# Mutating a nanobody against a bacterial DUF6922 protein

The starting design is a 126-residue nanobody that sits against its target, a bacterial DUF6922 domain-containing protein, mainly through CDR2 and CDR3.

Target: MEFNKNLFWDVQVETLDLEKHARFIIERVVSRGNRQDWQLLKRVYGKERIRDEAVRIRSLDKKTVSFLSVYLGLEKAEFRCCS

Starting nanobody: EVQLVESGGGLVQPGGSLRLSCAASGRTSSIADMAWFRQAPGQEREFVAGIILDEDLSLYADSVRGRFTNSRDNSKNTLYLQMNSLRAEDTAVYYCAAAVEDYGTSIHLESIYDYWGQGTLVTVSS

Co-folded model of the target and the binder:
């Protein structure tokens, strides 16, 4: 499975591991990815894994938090970024 | 507290290589992120490379990606920066920094770092 490579301009892409780096990949896709990247993210990780990682991301913009809140069925206060 | 000591700076010709070391001591188990920054004379300090320790994932500034590589020793108390294909514009004082909170993809931000080393000078000149 291949995410859009220009999401990962600051890493050596061959070092990315879908399981080990899930939080980093999820953060990058929800913050900067297009619709195709988002659909792939859901297929790769599933809703439950996305929820578990997304609530732990320290920095997300307001638009992204609002989107995830609706998708995941969570209150904004449940996100680490929104303390 | 945490203390950071950089070493390995020096004078090198363009195209050459250097390896910087950042030795961490003190409460090193509290460190979540580490990074290298650099400052050339008259310039703002800029991000060079960083590592998210619990993911063991390195991020690089665009200007150094492919030429510089982070690595760590087995004890994880020492961060290395292997600098290859050095250019004149790489001349700067290089600083090691450590943060106790994990900031993920935001590790390029200078403001998140709680501890800083003294710096080590790298000069790239023919």
């Amino acid at each position: 499975m291949e995410f859009n490579k220009n999401l990962f301009w600051d890493v050596q892409v061959e070092t990315l591991d879908l399981e080990k780096h899930a939080r980093f990949i999820i953060e990058r896709v929800v913050s900067r990815g297009n619709r195709q990247d988002w659909q792939l993210l859901k297929r790769v990780y599933g809703k439950e894994r996305i929820r578990d990682e997304a609530v732990r991301i320290r920095s997300l913009d307001k638009k992204t938090v609002s989107f995830l809140s609706v998708y995941l069925g969570l209150e904004k206060a449940e996100f680490r970024c929104c303390s | 507290e945490v203390q950071l000591v950089e070493s390995g700076g020096g004078l090198v010709q363009p195209g050459g290589s250097l390896r910087l070391s950042c030795a961490a001591s003190g409460r090193t188990s509290s460190i979540a992120d580490m990074a290298w920054f650099r400052q050339a004379p008259g310039q703002e300090r800029e991000f060079v490379a960083g590592i998210i320790l619990d993911e063991d994932l390195s991020l690089y500034a665009d200007s150094v990606r492919g030429r510089f590589t982070n690595s760590r020793d087995n004890s994880k108390n020492t961060l290395y920066l292997q600098m290859n294909s050095l250019r004149a514009e790489d001349t700067a004082v290089y600083y090691c920094a450590a943060a106790v909170e994990d900031y993920g993809t935001s590790i390029h931000l200078e403001s998140i770092y709680d501890y800083w080393g003294q710096g080590t000078l790298v000069t790239v000149s023919s």

Numbering is sequential along each chain, with no antibody scheme. Every structure and binding outcome here is computed, not measured.

In CDR2, I52, L57 and L59 gather around target F24, E55 meets target H21, and D56 pairs with target K20. Framework residues Y60 and R65 hold the target's W9–D10 loop. In CDR3, E101 and Y103 lie against target R58, and T105 rests on the helix bearing F24, E27 and R28.

Each design mutates the template, the best sequence so far, and is compared with it.

## E101K

Problem: How would E101K change engagement with the target?

Solution: Predicted engagement is about unchanged. CDR3's E101 forms salt bridges with target R58 and R80, while lysine finds no lasting contact. The neighbouring D102 picks up R58, which may compensate. The template stays.

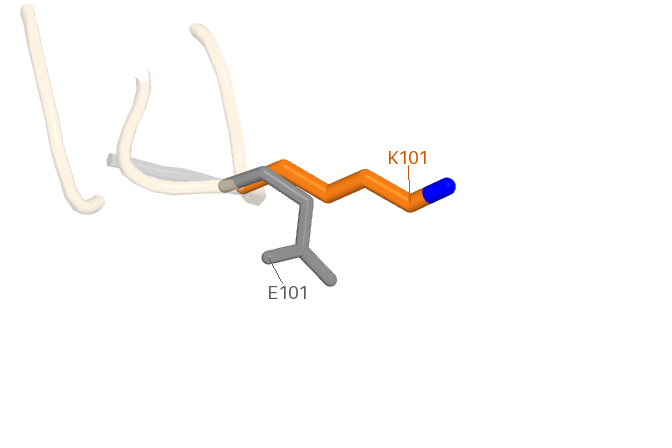
E101K with the old binder laid onto the new pose, old side chain gray and new orange; no target residue, otherwise blue, is close enough to draw. Dashes in these pictures mark polar contacts in a single prediction; some don't hold up in repeat predictions, and the text doesn't count them.

## L59K

Problem: What does L59K do to the strength of the complex?

Solution: It is predicted to weaken it. In CDR2, leucine nestles against target D10, V11 and F24. With lysine the binder cannot be placed reliably, perhaps because a charge suits this partly greasy patch poorly. Leucine stays.

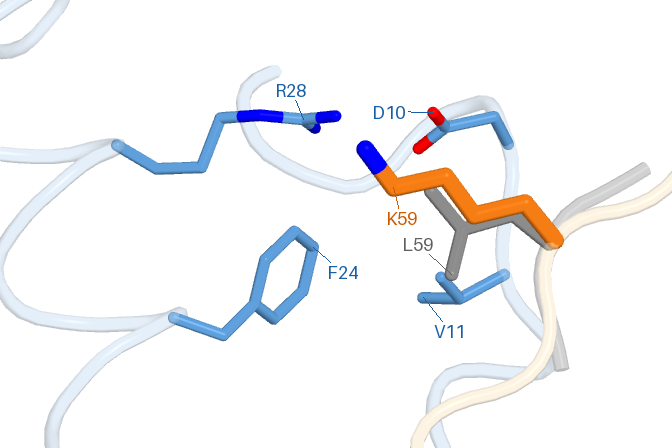
L59K beside target D10, V11, F24 and R28.

## L59N

Problem: Weaker or stronger with L59N?

Solution: Much weaker, by prediction, and the pose is uncertain. Asparagine is near leucine's size but polar, suggesting that target V11 and F24 need a hydrophobic partner. The template is unchanged.

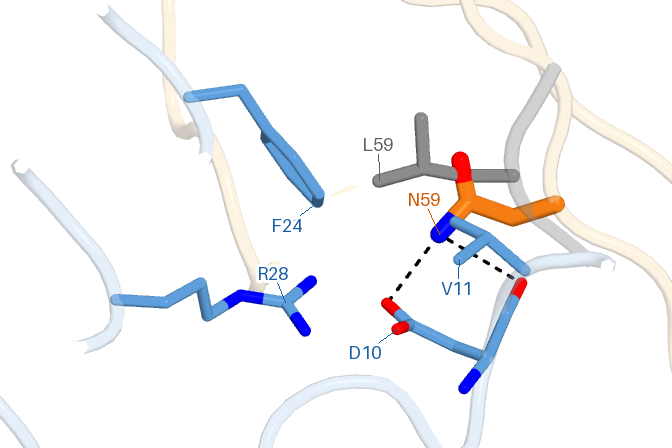
L59N with target D10, V11, F24 and R28.

## E55D

Problem: Does E55D hurt or help binding?

Solution: It hurts predicted binding. CDR2's E55 leans on target H21 and hydrogen-bonds to it through the backbone. Aspartate keeps the charge but gives no trustworthy pose, so the shorter reach may be the trouble. It is dropped.

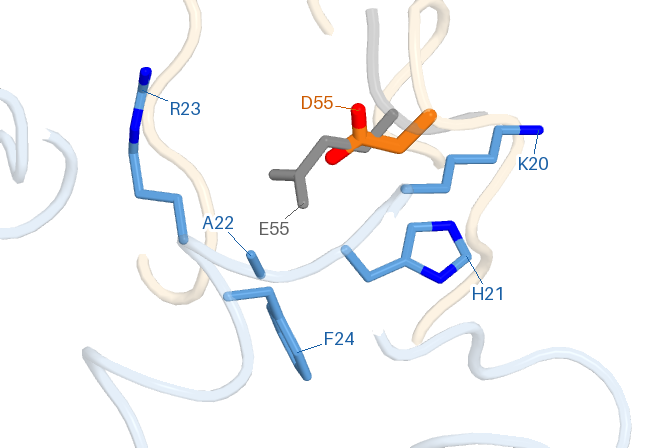
E55D near target K20, H21, A22, R23 and F24.

## Y103D

Problem: Can I order Y103D without worrying about losing binding?

Solution: No, binding is expected to fall sharply. The CDR3 tyrosine lies against target R58, and with aspartate the binder's placement becomes doubtful. An opposite charge apparently cannot replace the ring's broad surface. Tyrosine remains.

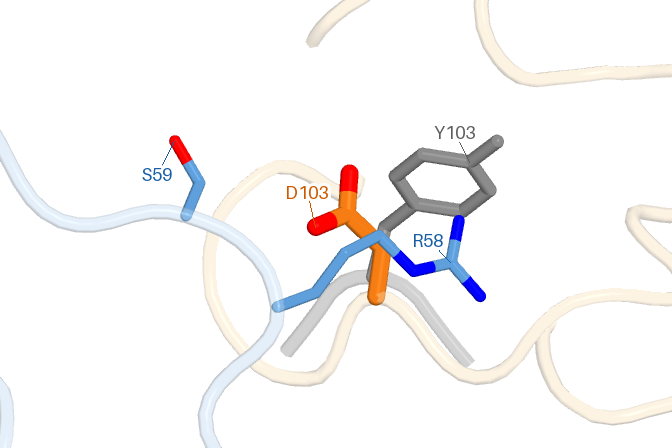
Y103D next to target R58 and S59.

## L109R

Problem: Could you say whether L109R is a favourable change?

Solution: Yes, it is predicted to be favourable. CDR3's L109 has no consistent target contact, and arginine only grazes target S59, too little to explain the gain. L109R enters the template.

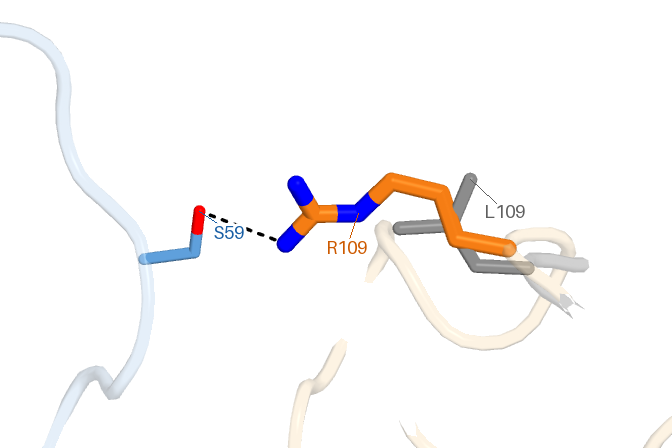
L109R with target S59.

## E101A

Problem: How would E101A alter engagement?

Solution: It weakens modelled engagement. Alanine gives up glutamate's contact with target R58 and salt bridge to R80. Binder Y60 gains contact with target Q12, but E55 stops leaning on target H21 and Y103 on target R58. Since lysine was tolerated here, lost side-chain length may matter more than lost charge. The mutation is discarded.

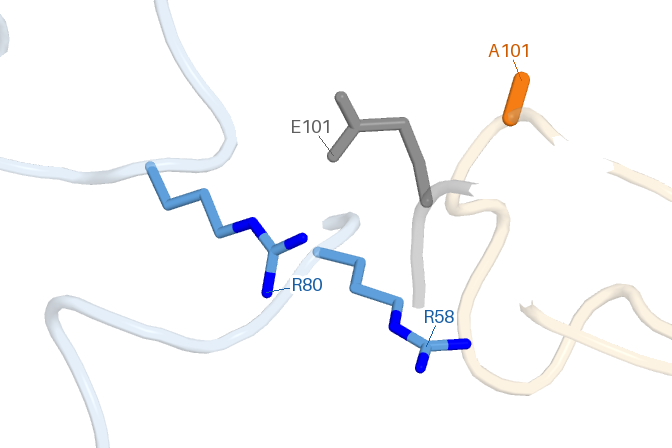
E101A alongside target R58 and R80.

## L57P

Problem: What does L57P do to the complex?

Solution: It greatly weakens the predicted complex. CDR2's L57 fits among target V11, L16, H21 and F24, and proline leaves no dependable pose. It probably both underfills this site and constrains the loop's backbone. L57 stays.

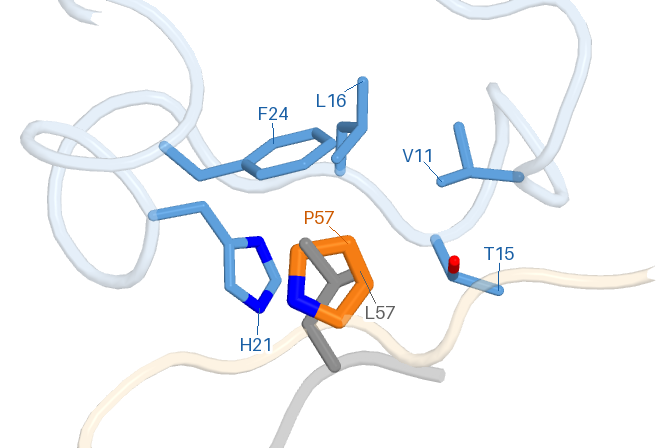
L57P among target V11, T15, L16, H21 and F24.

## T105S

Problem: Is the binder weaker or stronger with T105S?

Solution: Stronger, in the prediction. Threonine presses against target F24, E27 and R28 and hydrogen-bonds to E27. Serine sheds that packing, keeps the backbone bond to E27 and bonds to R28. Binder S106 gains a hydrogen bond to target S59, while I52 leaves target F24. Losing a methyl group may let CDR3 settle into better polar contacts. T105S is carried forward.

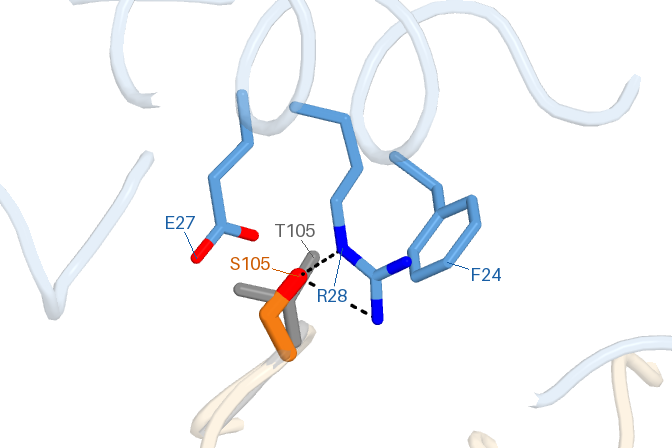
T105S against target F24, E27 and R28.

## E55Q

Problem: Does E55Q hurt or help?

Solution: It helps computed binding. Like the template's glutamate, glutamine rests on target H21, with a backbone hydrogen bond there and another bond to target F24's backbone. Unchanged contacts leave the gain unexplained, though the position seems to prefer this length without needing the charge. E55Q joins the template.

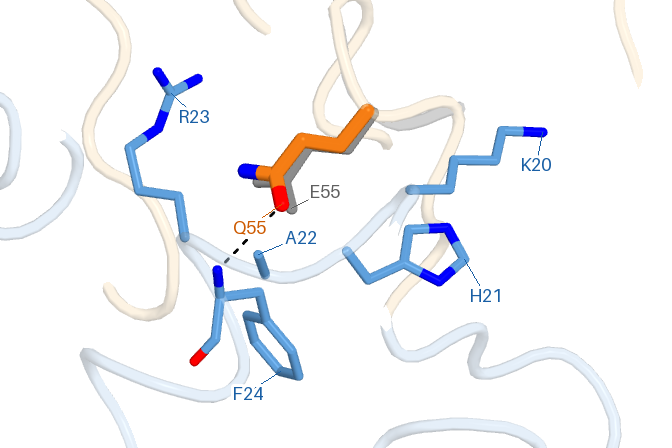
E55Q beside target K20, H21, A22, R23 and F24.

## L59H

Problem: Can I order L59H without risking binding?

Solution: No, a large drop is predicted. Histidine still touches target D10, V11 and F24, and binder H108 gains contact with D10. However, binder R65 no longer lies against target W9 and D10, and binder D102 loses a salt bridge to target R23. The polar ring may fit poorly enough to disturb the wider interface. Leucine is retained.

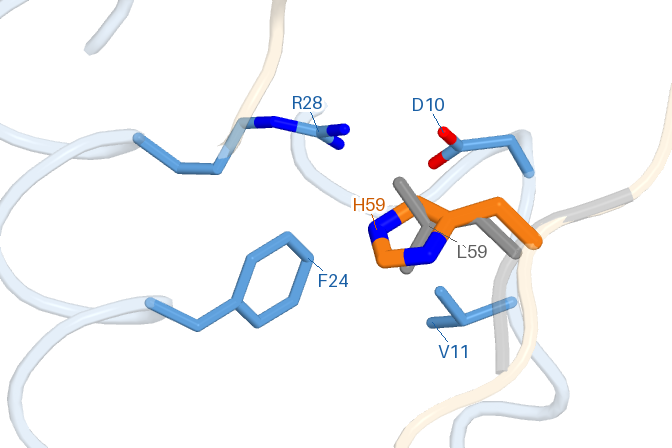
L59H near target D10, V11, F24 and R28.

## S58K

Problem: Could you tell me whether S58K is favourable?

Solution: No, the prediction is unfavourable. At this CDR2 position, serine and lysine both merely brush target D10 and V11. Yet binder L57 loses contact with target L16, and binder R65 its packing against target W9, suggesting that the larger residue shifts its surroundings. The template stands.

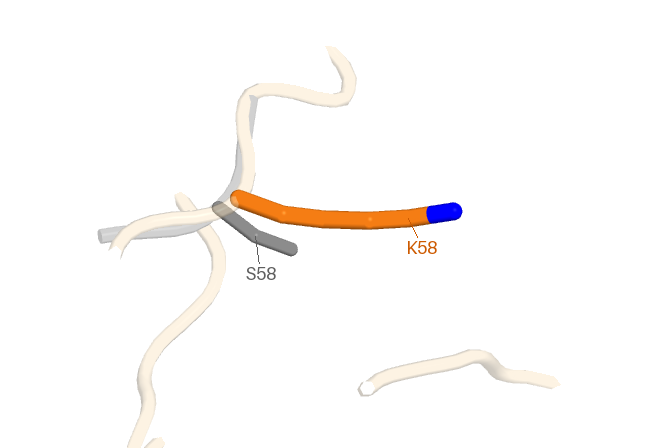
S58K, with no target residue near enough to draw.

## Y103D

Problem: How would Y103D change engagement on the current template?

Solution: It greatly weakens predicted engagement. Aspartate still touches target R58 and adds a hydrogen bond to target S59, but binder S106 loses its own bond to S59, and binder R65 its packing against target W9. Again the aromatic ring seems to matter. Y103 stays.

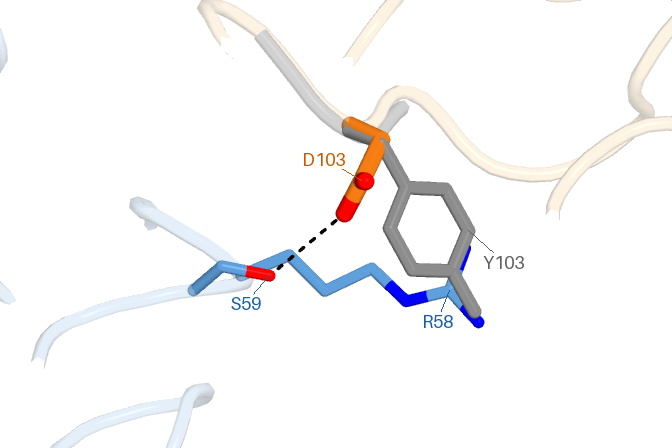
Y103D with target R58 and S59.

## G104K

Problem: What does G104K do to the strength of the complex?

Solution: It weakens it severely, by prediction. The CDR3 glycine only skims target E27, and lysine leaves the pose unresolved despite that nearby acid. The loop may need glycine's flexibility or small size. G104 is kept.

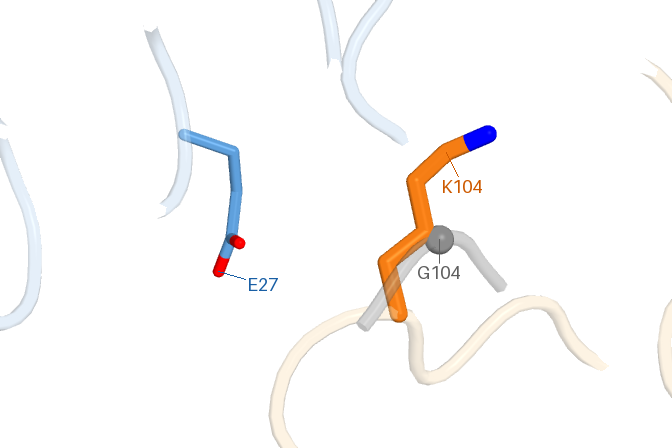
G104K next to target E27.

## E101K

Problem: Weaker or stronger with E101K on the current template?

Solution: Stronger, as modelled. Lysine gives up glutamate's salt bridge to target R58 but, unlike before, stays against that residue. This fits a preference for a long side chain, though it does not explain why lysine beats glutamate. The template adopts E101K.

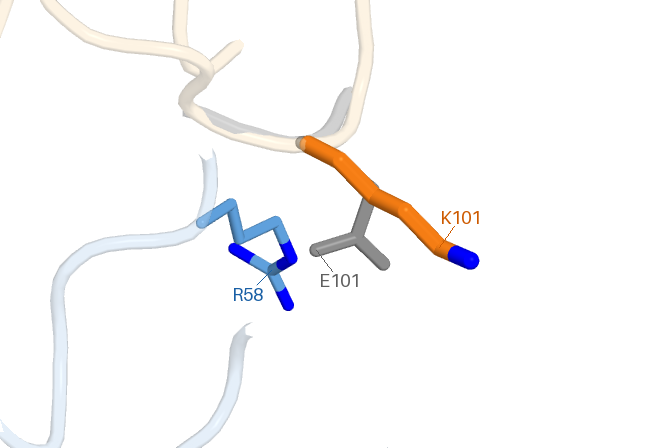
E101K against target R58.

## L59D

Problem: Does L59D hurt or help binding?

Solution: It badly hurts predicted binding, and no credible pose emerges. Aspartate would put an acid beside target D10 and remove leucine's hydrophobic cover from V11 and F24, both plausible costs. It is set aside.

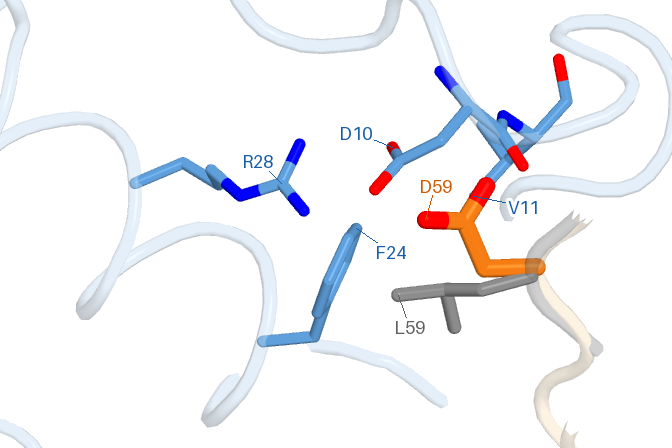
L59D laid onto the earlier design's pose, with target D10, V11, F24 and R28.

## The final design

The best design is E55Q+E101K+T105S+L109R. It is predicted to bind far better than the start, with a confidently modelled interface.

Final nanobody: EVQLVESGGGLVQPGGSLRLSCAASGRTSSIADMAWFRQAPGQEREFVAGIILDQDLSLYADSVRGRFTNSRDNSKNTLYLQMNSLRAEDTAVYYCAAAVKDYGSSIHRESIYDYWGQGTLVTVSS

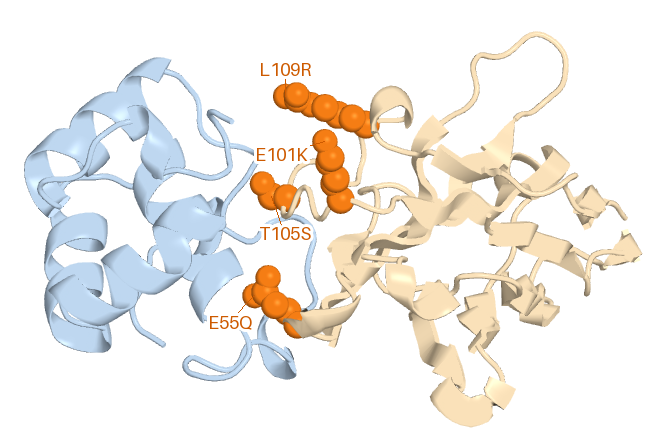
The whole final complex, target pale blue and binder pale orange, with side chains that differ from the start as orange spheres.

## What this target wants

The predictions favour leucines at binder positions 57 and 59, covering the patch around target V11 and F24. Next to them, glutamine suits position 55, reaching target H21 and the backbone of F24, while framework Y60 and R65 hold the W9–D10 loop. Binder D54 and D102 pair with target R23, and D56 with target K20, though these acids were never mutated.

In CDR3, the predictions favour a long side chain at 101 and tyrosine at 103, both against target R58. Glycine at 104 and serine at 105 suit the approach to target E27, with binder S106 bonding to target S59. Arginine is preferred to leucine at 109, for unclear reasons.

They argue against polar or charged residues at 59, proline at 57, shortened side chains at 55, 101 and 103, and lysine at 58 or 104. An opposite charge nearby on the target is not, by itself, a reason to expect better binding.